Client: A glutamate on one helix of my target, a flavin reductase family protein, meets several parts of my minibinder at once.

Target sequence: MTPELNSAFKAAMRRLAATVTVLSTTAENGSRHGMTATAVTSVSADPPAVLACVNRSAALHAQLGLGRRLCINLLHCSQQRLSEVFAGGMEGDIRFNEGDWLNNAEGVPYLADAQANIFCEIEALHAYGTHSVCIGRVTSAVCRADVAPLVYQDGTYMCTGPLVE

Starting binder: HKDYKDLSPEEKKKAAEEFMKEAKKQVQEQLKNPEGFSKEFNKKHGLDPEKVLTGTDLMKFFRDQAEKIGMDFDDELEKYFPFFQ

Folding the sequences together gives this model.
Amino acid sequence: MTPELNSAFKAAMRRLAATVTVLSTTAENGSRHGMTATAVTSVSADPPAVLACVNRSAALHAQLGLGRRLCINLLHCSQQRLSEVFAGGMEGDIRFNEGDWLNNAEGVPYLADAQANIFCEIEALHAYGTHSVCIGRVTSAVCRADVAPLVYQDGTYMCTGPLVE
Amino acid sequence: HKDYKDLSPEEKKKAAEEFMKEAKKQVQEQLKNPEGFSKEFNKKHGLDPEKVLTGTDLMKFFRDQAEKIGMDFDDELEKYFPFFQ
Repeated sequence: MTPELNSAFKAAMRRLAATVTVLSTTAENGSRHGMTATAVTSVSADPPAVLACVNRSAALHAQLGLGRRLCINLLHCSQQRLSEVFAGGMEGDIRFNEGDWLNNAEGVPYLADAQANIFCEIEALHAYGTHSVCIGRVTSAVCRADVAPLVYQDGTYMCTGPLVE
Repeated sequence: HKDYKDLSPEEKKKAAEEFMKEAKKQVQEQLKNPEGFSKEFNKKHGLDPEKVLTGTDLMKFFRDQAEKIGMDFDDELEKYFPFFQ
């Protein structure tokens, strides 16, 4: 890849505003894993399915696999610190001391006061370059009453608001 | 002591690695103790001692420092701070 293409691609991607999430799961030994992610989108309405792109070098990547369960926690705009805690600055289970983390009936960790929790079961996992594309069939979803997502764009965290009239 | 811009390609790579490792260490320290870290950091750098820094504040600071010496902060960013592009 040329330096010119690399720079242009990064510049373009910095313009792509994204809702901030934390992916959360448990290993077979019961340990909790999580990572901040923005490469998340819906794939299908029927069946309900979501997609996440996970860096193959991330510790959480090792916990992905067909039939494995995870939660996608869409962050509230008040939760910038949670995003930073799970964005690679801290390691280990101590990260789960930040925020109100619970476990669902299957033992999947989730953030109780998140903007939304999307629980899924992984049905496809495909490597491409530096990442794996992970498709999860949605098994449950819970939403917070107010709609105020945390957004990351051009190196900055922000809330959302309606267009100024 | 040579300026960064005058370093060989090998020396530049090593200097950039050391810079990014220190930046990551300080982000880790900020996350562990935001108020205590911010007070010491701001005092050291002549900044507002009352501001509690975020990880994003530190990333902007380090990007500015790299720019001043002619180092491309974003060239190695994905390796050290994959989220903060």

Consultant: That is the target's E84, which hydrogen-bonds with binder G55 and T56 and touches L31 and F84. Nearby, binder F83 lies against a target patch including T36, T38 and Y152. All structures and outcomes here are model predictions, not laboratory measurements.

Client: Each round alters the best binder so far, the incumbent. First comes Q28R+T56S. Q28 rests on target G89, and T56 bonds to E84 through backbone and side chain.

Consultant: It scores about level, so the start stays. R28 only grazes G89, while S56 loses the side-chain bond and touches target Y157.

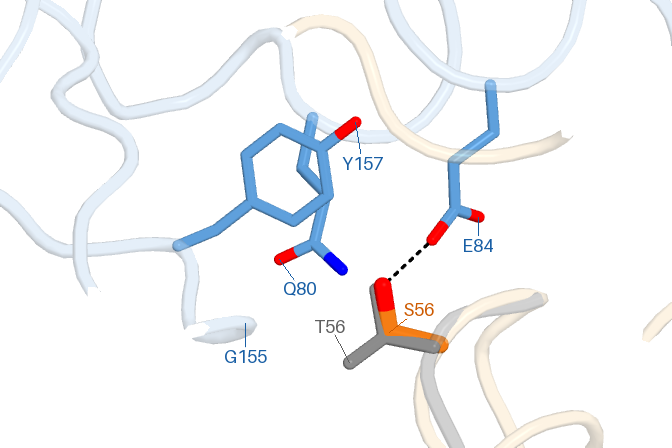
T56S near target E84 and Y157, with the old side chain gray, the new one orange and target residues blue. Throughout, dashed lines are the polar contacts of just the one model drawn; the text goes by what most predictions agree on, which may be fewer bonds.

Client: And Q28S+K32Y? Q28 touches target G89, while K32 has no lasting partner.

Consultant: This scores far above the start and becomes the incumbent. S28 hydrogen-bonds to the backbone of G89. Y32 lies against target M90 and I94 and bonds to the E91 backbone. Tyrosine plausibly suits this spot by pairing a greasy ring with a polar tip, though this round cannot divide the credit.

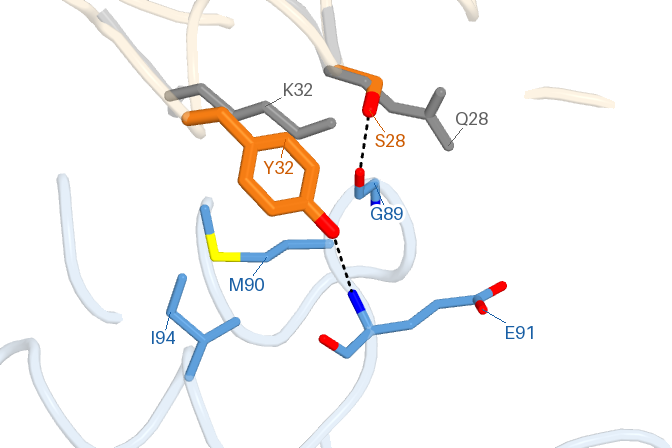
Q28S+K32Y beside target G89, M90, E91 and I94.

Client: What about S28Q+I69M? S28 has that bond to G89, and I69 makes no steady contact.

Consultant: It scores below the incumbent. Q28 still bonds to G89, but the binder shifts, gaining contacts such as a salt bridge to target R14 and losing others at V85 and A87. Either replacement could be responsible.

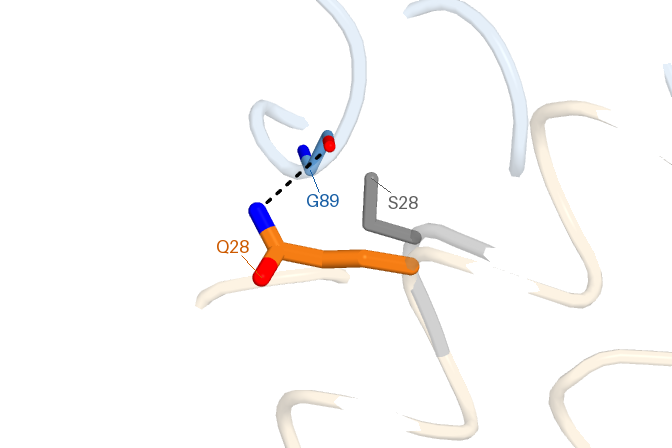
S28Q beside target G89.

Client: Next is G55A. The glycine's backbone bonds to target E84.

Consultant: Alanine scores above the incumbent and is carried forward. The bond remains, and the added methyl rests on E84. That contact probably helps, as may alanine's greater preference for a helix.

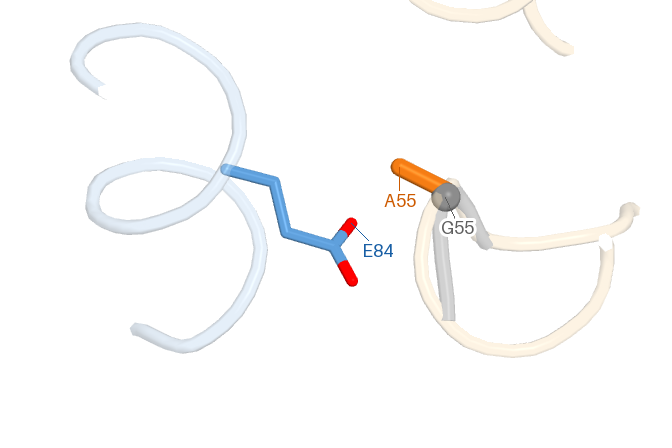
G55A beside target E84.

Client: F19Y, in the first helix, where F19 has no regular target contact?

Consultant: The score is essentially unchanged, and F19 stays. Y19 finds no partner on the target either.

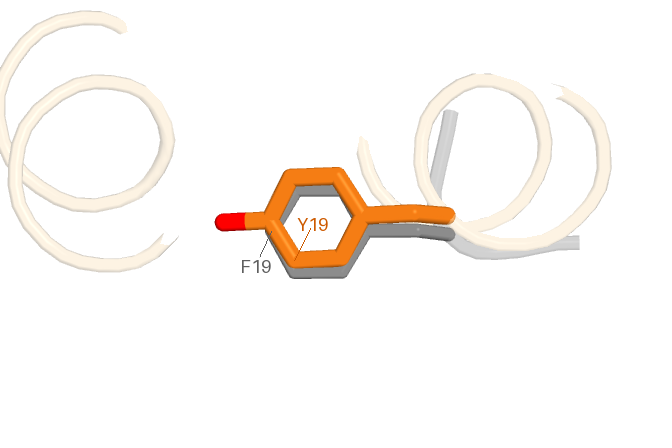
F19Y, with no target residue close enough to draw.

Client: How does A55K fare, where alanine sits against target E84?

Consultant: It scores far below the incumbent, and the binder cannot be placed reliably. Lysine might seem a natural partner for glutamate, but there may be too little room for it here.

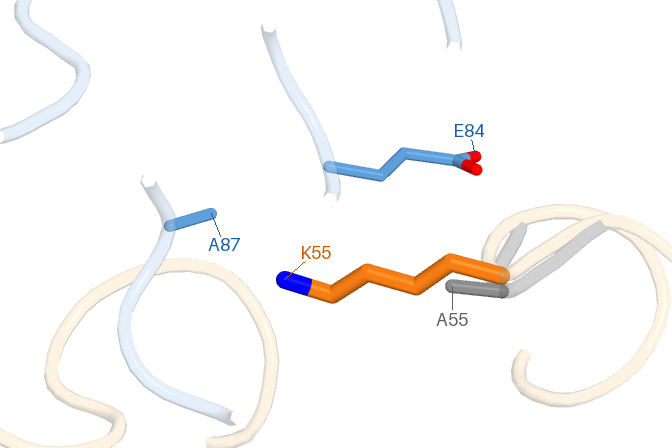
A55K laid onto the earlier design's pose, near target E84 and A87.

Client: Then L31H+D74E. L31 touches target E84, G89 and M90, and its backbone bonds to R81. D74 grazes target K10.

Consultant: The pair scores far below the incumbent. H31 adds bonds to the target backbone at E84 and G88, yet binder Y32 loses its bond to E91. E74 merely brushes K10 and R14. A polar ring in leucine's place may disturb the neighboring tyrosine, so extra hydrogen bonds need not help.

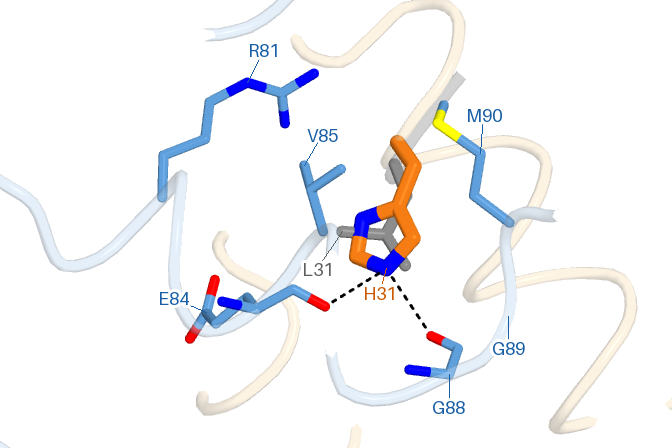
L31H among target R81, E84, V85, G88, G89 and M90.

Client: Q30H+Q85M? Q30 skims target R81, and the backbone of the terminal Q85 bonds to target R14.

Consultant: That scores below the incumbent. H30 has no steady contact, and M85 only brushes target R14 and Y152. The lost bond is a possible cause.

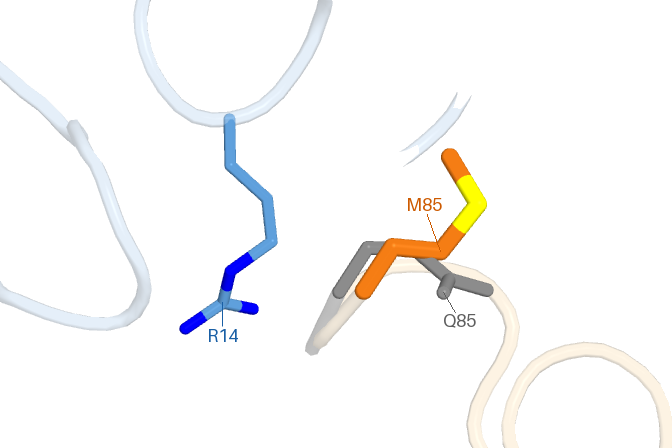
Q85M beside target R14.

Client: What of Y32E+P34T? Y32 contacts target M90, E91 and I94, and P34 rests on target R81.

Consultant: It scores far below the incumbent. T34 hydrogen-bonds to R81, but E32 hardly reaches M90. A charged side chain likely substitutes poorly for the ring on this nonpolar patch, and losing proline's rigidity could also matter.

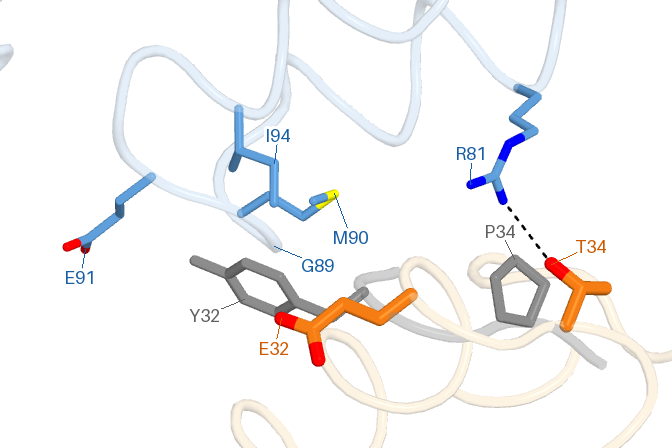
Y32E+P34T near target R81, M90, E91 and I94.

Client: And L31M+A55N? Both old residues touch target E84, with L31 also against G89 and M90.

Consultant: Together they score far below the incumbent. Both positions keep their contacts, and M31 adds target V85, but binder T56 and F84 lose their hold on E84. The new side chains may crowd their neighbors off the glutamate.

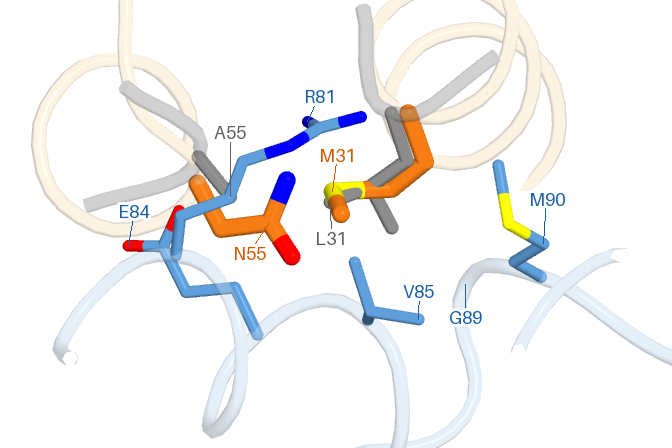
L31M+A55N around target E84, V85, G89 and M90.

Client: L31F+A55G changes those same neighbors of target E84. What happens?

Consultant: This scores far below the incumbent too, with no trustworthy pose. Glycine was workable earlier, though inferior to alanine, so I suspect mainly the bulk of phenylalanine.

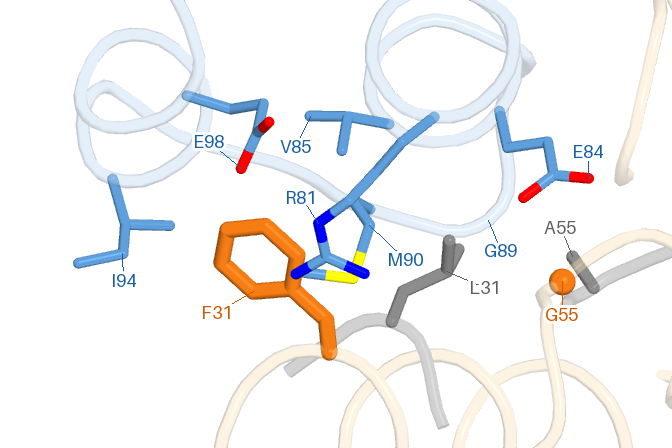
L31F+A55G near target R81, E84, V85, G89 and M90.

Client: E78D, in the fourth helix? E78 has no stable target partner.

Consultant: It scores about the same, so E78 remains. D78 forms a salt bridge with target K10, which may be worth little when water competes for both charges.

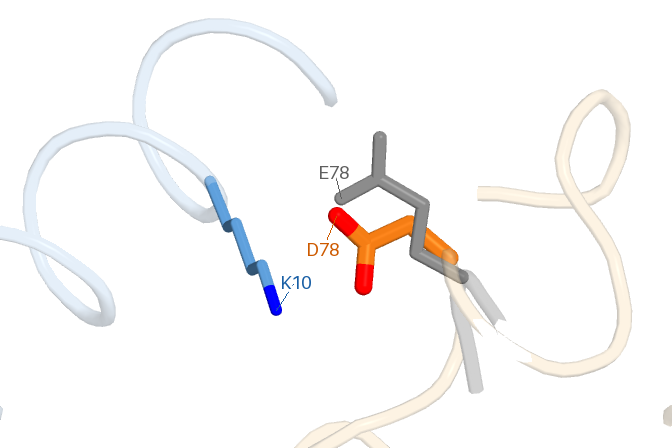
E78D beside target K10.

Client: Now Q30M+T56I. Q30 skims target R81, and T56 hydrogen-bonds with target E84.

Consultant: The pair scores above the incumbent and takes its place. M30 has no steady contact. I56 keeps the backbone bond to E84, gives up the side-chain one and leans on target Y157. Elsewhere, binder E78 pairs with K10, and binder F84 gains packing and a backbone bond with Y152. Serine also reached Y157 without a gain, so isoleucine's larger nonpolar surface may matter, but M30 could contribute.

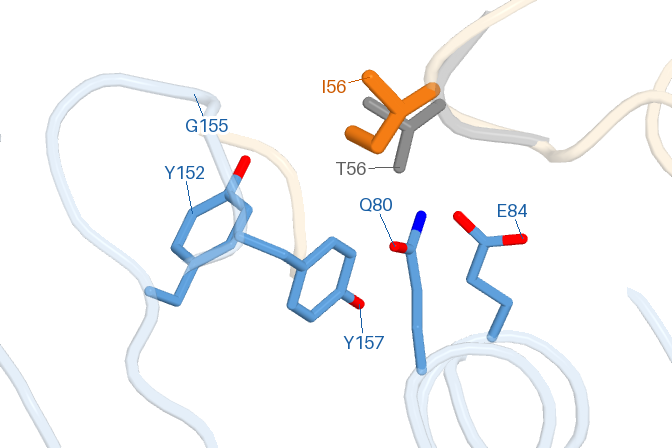
T56I near target E84, Y152 and Y157.

Client: What about L77Q+F84I? L77 has no steady contact, while binder F84 touches target E84, A87, Y152 and Y157.

Consultant: It scores far below the incumbent. The binder shifts, and I84 takes over target T36 and T38 from F83. The tail may need its aromatic ring to seat itself, or Q77 may unsettle the binder's fold.

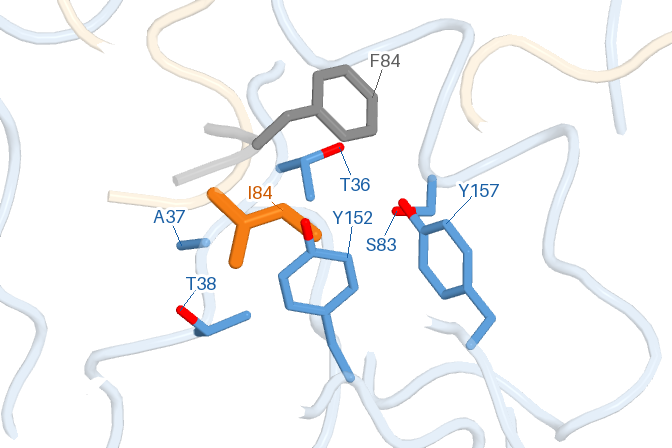
F84I near target T36, T38, Y152 and Y157, with the old binder laid onto the new pose.

Client: And Y32V+L77E? Y32 contacts target M90, E91 and I94, and L77 still lacks a target partner.

Consultant: This also scores far below the incumbent. V32 scarcely reaches M90. The pose moves, separating binder F83 from T36 and T38 and breaking the salt bridge to K10. Valine is probably too short, though the polar replacement at 77 again clouds the cause.

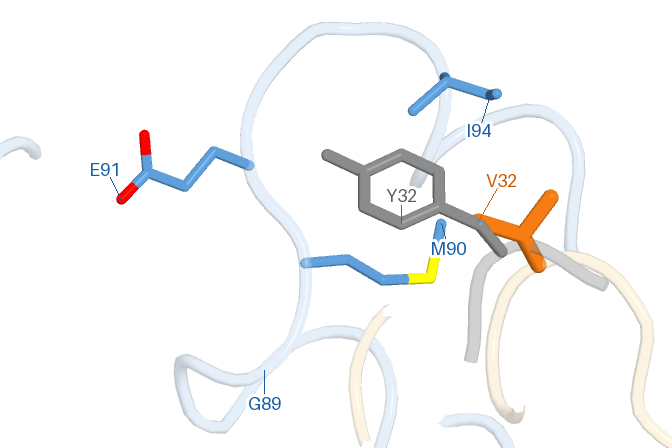
Y32V near target G89, M90, E91 and I94.

Client: Which design is best overall?

Consultant: The one carrying Q28S+Q30M+K32Y+G55A+T56I. It scores far above the start, and its interface is predicted with confidence.

Final binder: HKDYKDLSPEEKKKAAEEFMKEAKKQVSEMLYNPEGFSKEFNKKHGLDPEKVLTAIDLMKFFRDQAEKIGMDFDDELEKYFPFFQ

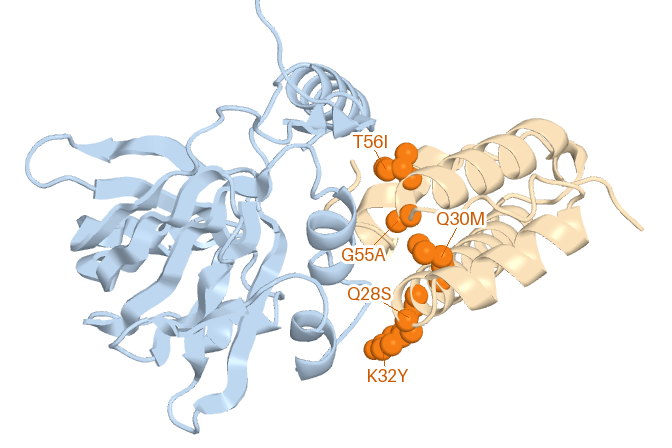
The final complex, with the target pale blue, the binder pale orange and side chains that differ from the start as orange spheres.

Client: So what does this target want from a binder?

Consultant: Around target E84, the predictions favor backbone hydrogen bonds and snug nonpolar packing, from leucine at binder position 31, alanine at 55 and probably isoleucine at 56, reaching Y157. Along the target's G89 to I94 stretch, they favor tyrosine at 32 together with serine at 28. The tail's F83 and F84 cover the patch around target Y152, while P34 rests on target R81.

They argue against long or charged side chains at 55 and, less certainly because those replacements came in pairs, against exchanging L31, removing the rings at 32 or 84, or making 77 polar. An added hydrogen bond or salt bridge is not enough by itself to improve predicted binding.